Scientist: The site centres on an arginine that projects from a target helix and meets side chains from both the third and fourth helices of a 90-residue minibinder. The target is a transglutaminase-like domain-containing protein from Pseudomonadota, possibly just one domain of it.

Target sequence: MKRLLCFLAALLPTLAGADTVEVCYNYGCNVAAEVTFSATQLAPVEAQLRRAGEASSERLILAEVLGRLYRLAGTQTPIWRDKGGNSEDDEVEGRMDCIDHSTTTTHFLELLQARGWLRFHRVLPRQMRRRGLIFEHWTAIVESRDDGERFAVDSWFFDHGDPAAIIPLADWQDGHDPDIRHRVAEAIQEQMERQVTQ

Starting binder: MTKVEKLEEIAKEIVKAAKNGDVKGLIEAFEEFLETLEDDDDDDDLDGFDPAEAHDIAHAAIKILKDKLSDEEEDELYELYMEILKELYK

In silico complex, binder last:
């Protein structure tokens, strides 16, 4: 068919869609900023997620991928200053509460889903739990396509750019601030130590 | 030495500084890495260089040294790290 179709094929990378994501910060989405991820930035994300062989390995990879997306977003916004939890926060530009985290993480998950890179999970609307009358905590949610099990995807507990916590939603709802281990960060540290000793 | 080869050598220096607990050496290596990335000679060919690996090594180095960093040193290293990422993925 016509040369126009070949020209449109050459434009597919520029029409590949939502490279722009809204990032929330300064508590309660007080600031909503657009962040753009380039093809070069997203190539390793796709490569990592393609290595997943089942839902459980996809969740481990996804935790690290979210940390990477946050680190990349930190080059375009002040969110690199965010510390785990709601620390003492007087006037720190780029601080993020659980609303900022759950909203922004949901947007990152939606980007990955739209590109077809979440093969074993689907993104659900974020969810809240309440402690007493005034303490609410929000999380992003994914659901396993295999068995419908739901997981909280909660980036609030750790510092900027650390892997997200991904735990069964029921445990998160029970108020288990779980014993969250940075398994990916620990593996990178062990790998780096092996490289130096070799 | 090509630009890519120089960047790979500095990445090895980053790993060594992190392993040895050498905070000053890490700051100097980040500065040298950034300067090398910012060098605008026409040999800007980064073909074959893996920016994702450099990205991961730099972040891991900060996390490994975290216990030896003051809050101010950690923030300074993160500022350098963010500038490196901006150049690495430019």
């Amino acid at each position: 068919m016509k040369r126009l179709l070949c020209f449109l094929a050459a434009l597919l990378p520029t029409l590949a869609g939502a490279d722009t994501v809204e990032v929330c910060y300064n508590y309660g989405c007080n600031v909503a900023a657009e962040v753009t991820f380039s093809a070069t930035q997203l190539a390793p994300v796709e490569a990592q997620l393609r290595r997943a062989g089942e839902a459980s390995s996809e969740r481990l990879i996804l935790a690290e991928v979210l940390g990477r997306l946050y680190r990349l977003a930190g080059t375009q916004t002040p969110i690199w200053r965010d510390k785990g939890g709601n620390s003492e926060d007087d006037e720190v530009e780029g601080r993020m509460d659980c609303i900022d985290h759950s909203t922004t993480t949901t947007h990152f998950l939606e980007l990955l889903q739209a590109r077809g890179w979440l093969r074993f999970h689907r993104v659900l609307p974020r969810q809240m739990r309440r402690r007493g009358l005034i303490f609410e905590h929000w999380t992003a949610i994914v659901e396993s396509r295999d068995d419908g099990e739901r997981f909280a995807v909660d980036s609030w507990f750790f510092d900027h750019g650390d892997p997200a916590a991904i735990i069964p939603l029921a445990d998160w709802q029970d108020g288990h601030d779980p014993d969250i281990r940075h398994r990916v960060a620990e593996a990178i540290q062990e790998q780096m130590e092996r490289q130096v000793t070799q | 030495m090509t630009k890519v080869e120089k960047l790979e050598e500095i990445a090895k220096e980053i790993v060594k500084a992190a392993k040895n607990g050498d905070v000053k050496g890490l700051i100097e290596a980040f500065e040298e890495f950034l300067e090398t990335l910012e060098d605008d000679d026409d040999d800007d060919d980064l073909d074959g260089f893996d920016p994702a690996e450099a990205h991961d090594i730099a972040h891991a180095a900060i996390k490994i040294l975290k216990d030896k960093l003051s809050d101010e040193e950690e923030d300074e290293l993160y500022e350098l790290y963010m500038e490196i990422l901006k150049e690495l993925y430019k």

Colleague: That arginine is target Arg71, with Arg68 nearby. Around it lie Trp80, a loop from Asp159 to Asp162, and a helix bearing Ile188 and Met192. All structures and binding changes here are computed, with no measurement to confirm them.

Scientist: The starting binder is the incumbent, the best design so far. How would you classify its Ile64Leu variant: affinity-enhancing, affinity-reducing or neutral?

Colleague: Neutral, by prediction. In binder helix 3, Ile64 rests against target Met192. Leucine keeps that contact and reaches Ile188, while binder His55 picks up target Arg68. A similarly sized hydrophobic side chain apparently does the same job, and the incumbent stays.

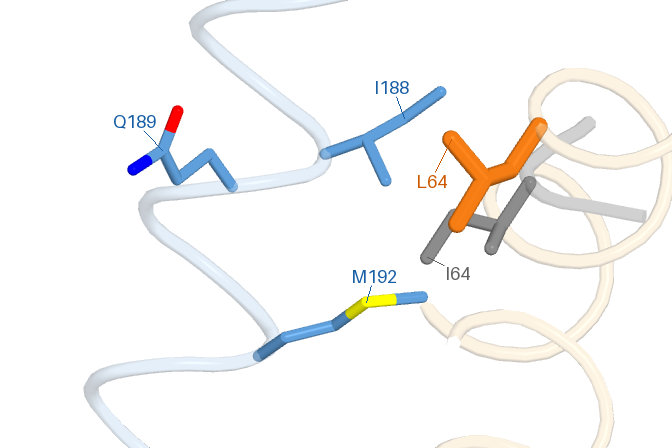
Ile64Leu beside target Ile188, Gln189 and Met192, with the old side chain gray, the new one orange and target residues blue. The close-ups each come from a single predicted structure, whose polar contacts are dashed; some don't hold up in repeat predictions, and the text doesn't count them.

Scientist: Is there any binding benefit from Glu74Lys?

Colleague: None; it's a predicted liability. Glu74, in helix 4, forms a salt bridge with target Lys83 but sits near the like-charged Asp159. Lysine pairs with Asp159 instead, giving up Lys83, and binder Lys66 loses its own bridge to Asp159. The lysines may be competing for the same partner. Glu74 stays.

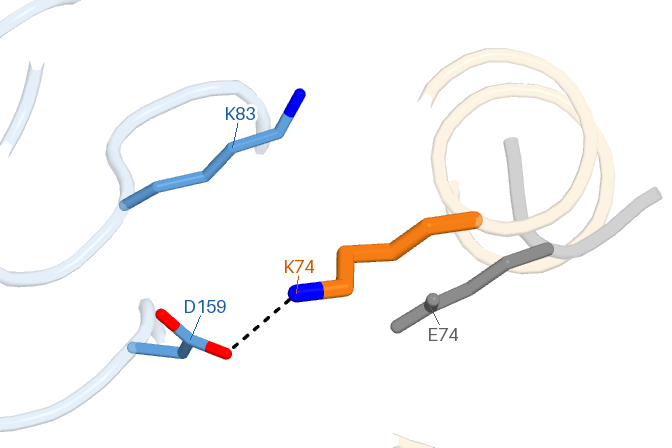
Glu74Lys with target Lys83 and Asp159.

Scientist: Which better describes the Asp56Gln variant, a stronger binder than the incumbent or a weaker one?

Colleague: A far weaker one in the prediction. Asp56, in helix 3, makes salt bridges with target Arg68 and Arg71, and with glutamine the binder has no reliable placement. An amide can hydrogen-bond but cannot offset the arginines' charge, which suggests that the carboxylate is an anchor. Asp56 is kept.

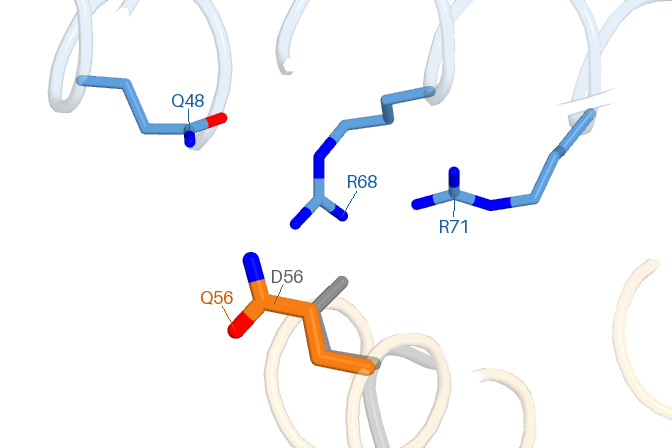
Asp56Gln, overlaid on the earlier design's pose, with target Gln48, Arg68 and Arg71.

Scientist: What is the net effect on binding of Tyr81His?

Colleague: A large predicted loss. From helix 4, Tyr81 both lies against target Arg71 and hydrogen-bonds to it. The shorter histidine only grazes it, so the tyrosine's reach and hydroxyl probably matter. New contacts from binder Val15 and Glu53 to target Gln195, and from His55 to Arg71, don't compensate. The incumbent holds.

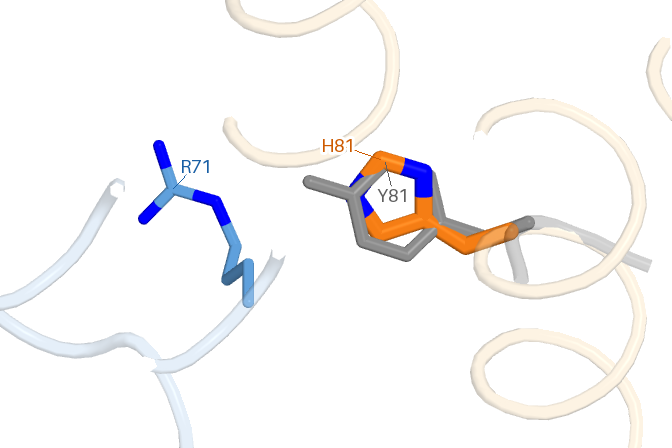
Tyr81His next to target Arg71.

Scientist: Where does Lys19Tyr/Tyr78Phe/Lys86Met fall: enhancing, reducing or neutral?

Colleague: Strongly affinity-reducing, as modelled. In the incumbent, Lys19 of helix 1 brushes target Val196. In helix 4, Tyr78 lies on target Trp80 and hydrogen-bonds to the backbone of His160, while Lys86 leans on Thr75. Phenylalanine lacks the hydroxyl for that bond, but the variant has no dependable pose and the blame can't be assigned. None of these is kept.

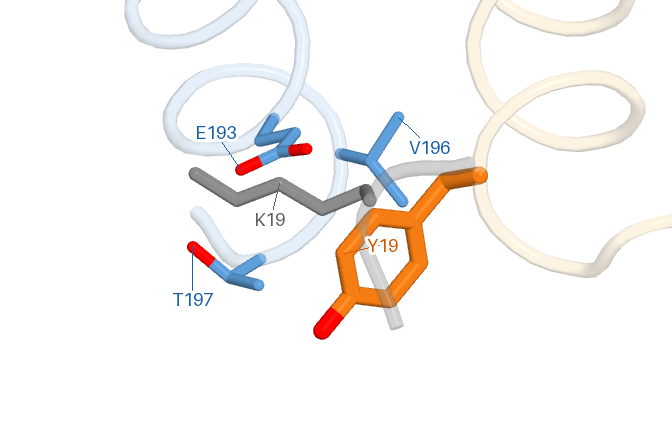
Lys19Tyr with target Glu193, Val196 and Thr197.

Scientist: Does binding gain anything from His59Phe?

Colleague: Yes, a predicted benefit. His59, in helix 3, lies against target Arg71. Phenylalanine keeps that contact and extends to Gly161 and Asp162 in the target loop, and binder His55 now packs against Arg68. The larger, nonpolar ring probably fills the space between arginine and loop better. This variant becomes the incumbent.

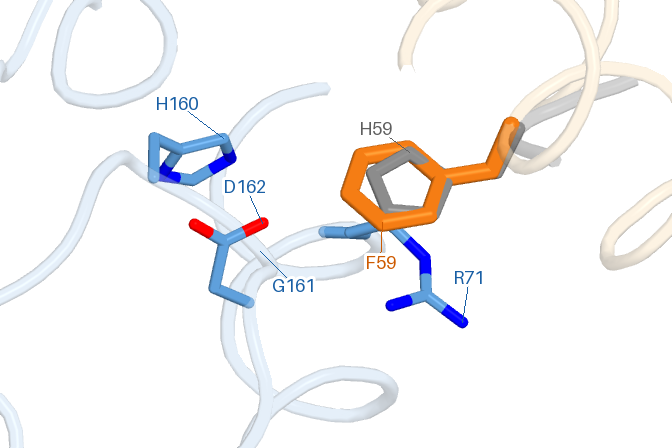
His59Phe with target Arg71, His160, Gly161 and Asp162.

Scientist: Is Lys19Tyr/Lys63Gly/Lys66Leu stronger or weaker than that incumbent?

Colleague: Much weaker, the prediction says. Here Lys19 touches target Met192. In helix 3, Lys63 pairs with target Asp159 and Asp162 and rests on Ile188, while Lys66 also pairs with Asp159. The variant finds no convincing position. Stripping positive charge from beside an acidic loop is a plausible cause, though glycine may also loosen the helix, and Lys19Tyr isn't tested alone. The lysines stay.

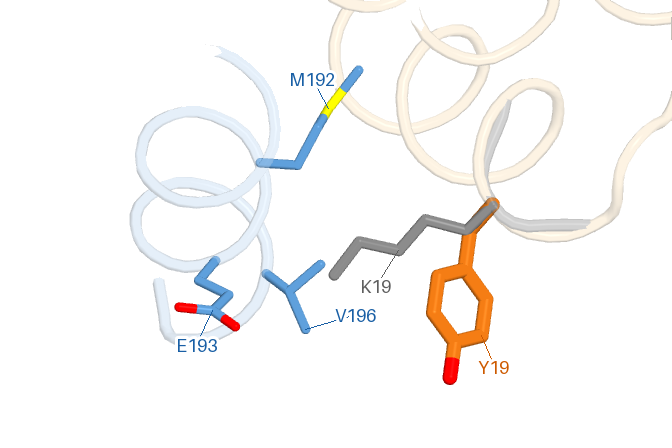
Lys19Tyr, superimposed on the earlier design's pose, with target Met192, Glu193 and Val196.

Scientist: What does Val15Ala/Glu53Asp/Tyr78Ile do to binding overall?

Colleague: It brings a large computed loss. Val15, in helix 1, sits against target Met192 and Gln195, whereas alanine only skims Met192 and Val196. Asp53 keeps the glutamate's hydrogen bond to Gln195, and Ile78 still meets target Trp80. Elsewhere, binder Ala60 gains contact with Met192, but Lys63 loses its bridge to Asp159. Smaller side chains at 15 and 78 may cover the surface less well, though their effects can't be separated. The incumbent stands.

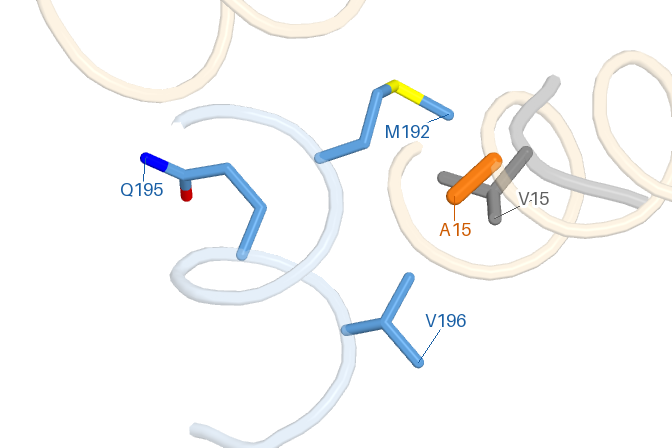
Val15Ala with target Met192, Gln195 and Val196.

Scientist: How would you class Ala61Ser/Met82Phe/Leu85Phe?

Colleague: As sharply affinity-reducing, by prediction. Ser61, like the alanine, hardly reaches target Met192. In helix 4, Phe82 keeps the methionine's contacts with target Gly74, Thr75 and Trp80, but Phe85 holds only Thr75, losing the leucine's contact with Arg71. Binder His55 loses its hydrogen bond to Arg71 and its packing on Arg68, and Ala52 leaves target Pro44, although other contacts form. The bulky rings may shift the binder's seating. Nothing carries forward.

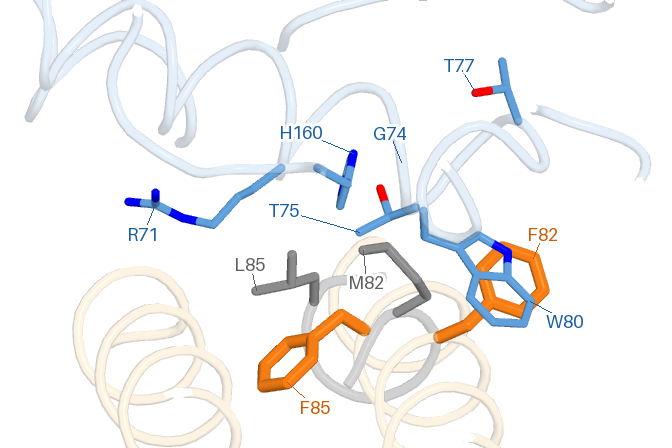
Met82Phe/Leu85Phe with target Arg71, Gly74, Thr75, Thr77, Trp80 and His160.

Scientist: Any benefit from Asp75Trp/Tyr81Gln/Tyr89Ala?

Colleague: None; it's predicted to be a severe liability. All lie in helix 4. Asp75 only brushes target Trp80 and Arg81, but Tyr81 holds Arg71, and Tyr89 covers target Thr40, Gln41 and Leu72. The variant has no trustworthy pose. Losing Tyr81 fits the earlier histidine result, though the other substitutions may contribute. The incumbent is unchanged.

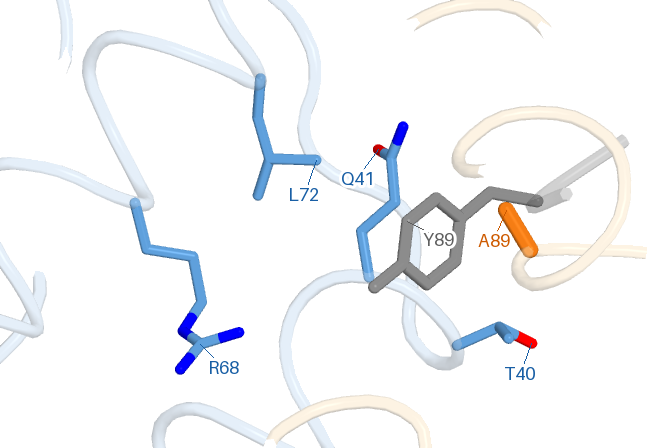
Tyr89Ala with target Thr40, Gln41, Arg68 and Leu72.

Scientist: Stronger or weaker with His55Glu/Asp75Glu/Glu79Arg?

Colleague: Stronger, as modelled. His55, in helix 3, hydrogen-bonds to target Arg68 and Arg71 and touches Leu72. Glutamate forms salt bridges with those arginines, and binder Leu85 now contacts Leu72. Glu75 reaches farther than aspartate, lying on target Trp80 and pairing with Arg81. Arg79, like the glutamate before it, scarcely touches Trp80. Better charge matching is a likely explanation, though this trial can't apportion credit. All three substitutions enter the incumbent.

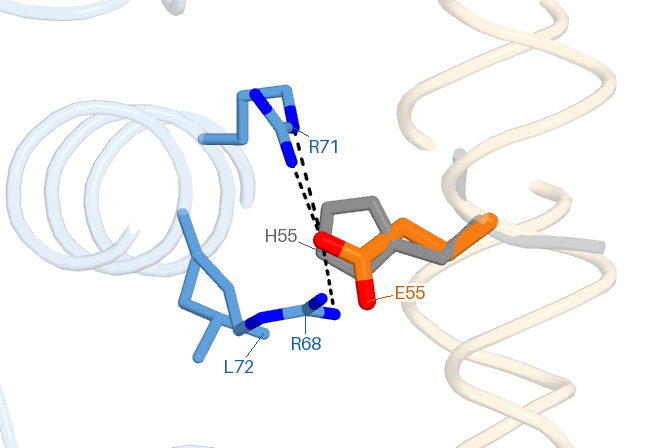
His55Glu with target Arg68, Arg71 and Leu72.

Scientist: From there, what is the net effect of Ile64Val/Glu75Tyr/Arg79Phe?

Colleague: No net effect is predicted. Ile64 touches target Ile188, Gln189 and Met192, and the smaller valine retains only Ile188. Tyr75 stays on target Trp80 but gives up the bridge to Arg81, while Phe79 settles against Trp80. The added aromatic packing may offset the losses, or these positions may simply be tolerant. The incumbent remains.

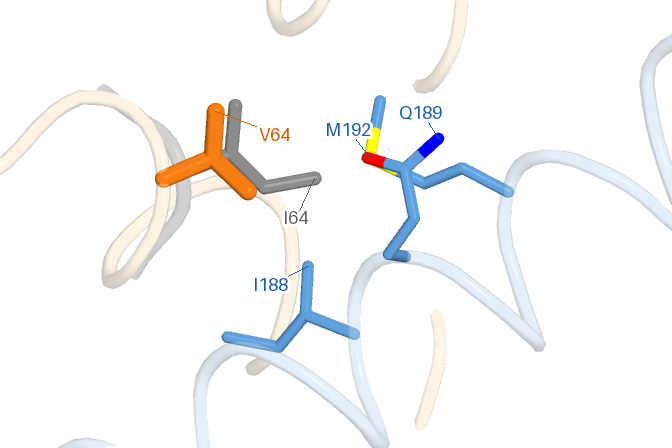
Ile64Val with target Ile188, Gln189 and Met192.

Scientist: Does Val15Trp/Glu75Phe/Tyr89Asn enhance affinity, reduce it or leave it alone?

Colleague: It greatly reduces predicted affinity. Trp15 keeps target Met192 but trades Val196 for Gln189. Phe75 lies against target Trp80 and Arg81 without the salt bridge. Asn89 retains Gln41 but loses the tyrosine's contacts with Thr40 and Leu72. Binder Glu55, Ile57 and Lys63 also lose packing. Since the previous trial tolerates a ring at 75, positions 15 and 89 are the likelier causes. None is adopted.

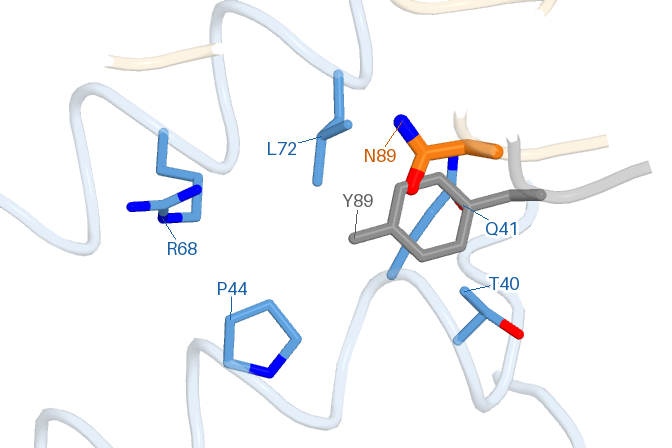
Tyr89Asn with target Thr40, Gln41, Pro44, Arg68 and Leu72.

Scientist: Does Leu77Met offer any binding benefit?

Colleague: No benefit and no harm in the prediction. Position 77 is in helix 4, but neither side chain makes lasting contact with the target, so this conservative exchange presumably leaves the interface undisturbed. Leu77 stays.

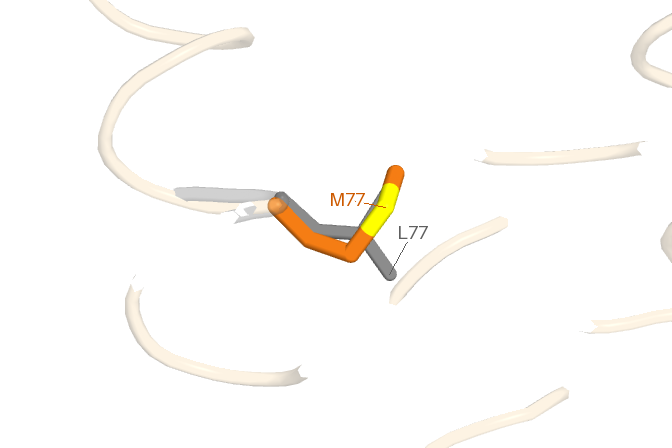
Leu77Met, with no target residue near enough to draw.

Scientist: Would Ala18Arg/Phe59Asp/Glu74Trp bind more strongly or more weakly?

Colleague: More weakly, by prediction. Ala18, in helix 1, grazes target Met192, while arginine finds no steady partner. Trp74 packs against target Trp80 and Lys83, removing the acid near Asp159. Asp59 forms a salt bridge with target Arg71 but gives up the phenylalanine's loop contacts. Binder Asp56 loses its own bridge to Arg71, Lys63 comes near that like-charged arginine, and Val15 and Ile57 lose packing. The new acid may merely displace an existing partner, although it isn't tested alone. The incumbent holds.

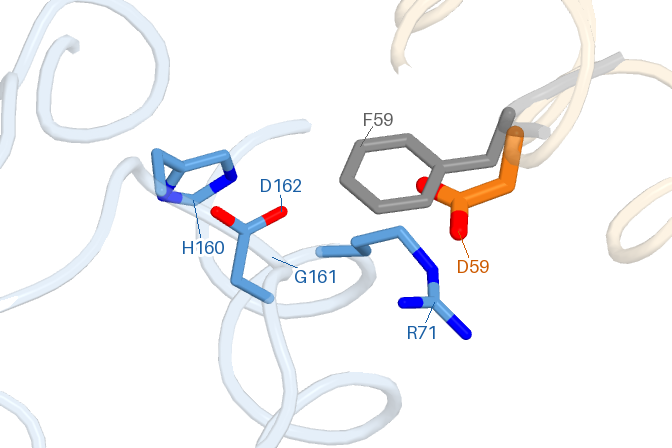
Phe59Asp with target Arg71, His160, Gly161 and Asp162.

Scientist: What is the net result of Glu55Leu?

Colleague: A predicted loss in binding. Glu55 forms salt bridges with target Arg68 and Arg71, whereas leucine makes no stable contact, and binder Tyr89 slips off target Leu72. Histidine and glutamate can each bond to the arginines and leucine cannot, so this position seems to need a polar partner for them. Glu55 is retained.

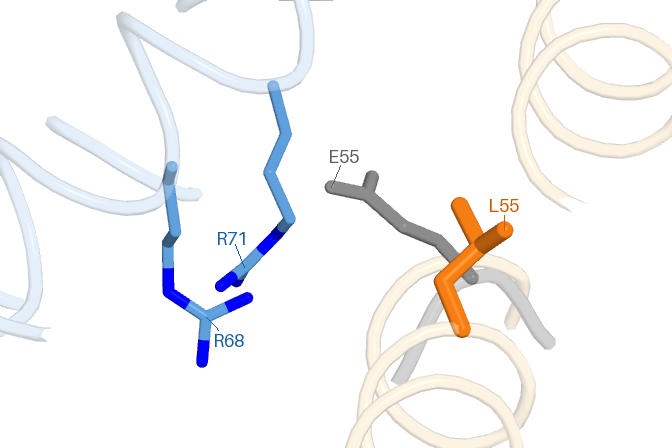
Glu55Leu with target Arg68 and Arg71.

Scientist: And how would you classify Tyr89Phe?

Colleague: Affinity-reducing, as computed. Phenylalanine keeps target Thr40 and Gln41 but exchanges Leu72 for Pro44, and binder Ile64 loses target Ile188. The hydroxyl may help position the ring, but no hydrogen bond from it appears, so the contacts don't fully explain the result. Tyr89 stays.

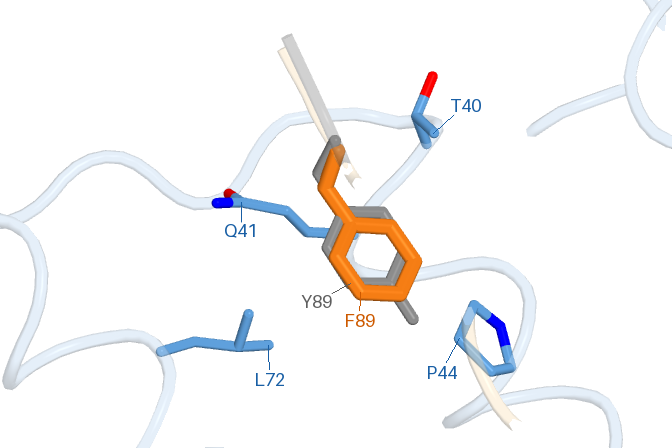
Tyr89Phe, with the old binder laid onto the new pose, beside target Thr40, Gln41, Pro44 and Leu72.

Scientist: Which design comes out best overall?

Colleague: The one carrying His55Glu/His59Phe/Asp75Glu/Glu79Arg. It is predicted to bind far better than the starting design, and its modelled interface is confident.

Final binder: MTKVEKLEEIAKEIVKAAKNGDVKGLIEAFEEFLETLEDDDDDDDLDGFDPAEAEDIAFAAIKILKDKLSDEEEEELYRLYMEILKELYK

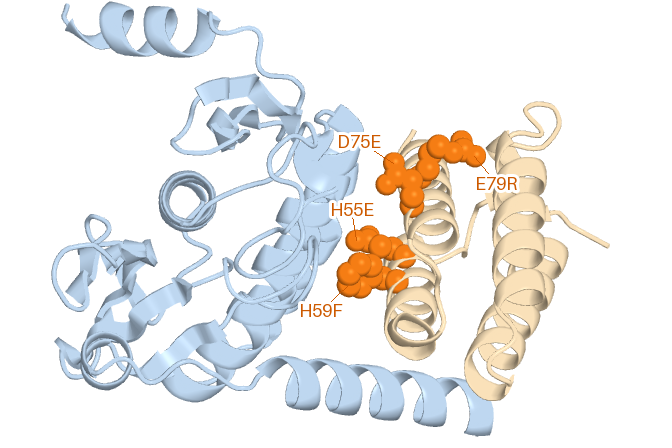
The final complex, with the target pale blue, the binder pale orange and side chains that differ from the start as orange spheres.

Scientist: So what does this target want from a binder?

Colleague: The predictions favor surrounding target Arg71 with complementary side chains: acids at binder positions 55 and 56, which also engage Arg68, phenylalanine at 59 and tyrosine at 81. They also favor tyrosine at 89, against target Thr40, Gln41 and Leu72. With less certainty, since the evidence comes from combined substitutions, they support Lys63 and Lys66 facing the acidic loop, Val15 against target Met192, and Tyr78, Met82 and Leu85 along the stretch from Arg71 to Trp80.

Binder position 64 accepts similar aliphatic side chains, and 75, 77 and 79 appear to have some freedom. The predictions argue against glutamine at 56, leucine at 55, shortening Tyr81, removing the hydroxyl of Tyr89, and probably bulky rings at 82 and 85 together. They also counsel caution with a new charge, such as lysine at 74 or aspartate at 59, whose salt bridge may come at a neighbor's expense.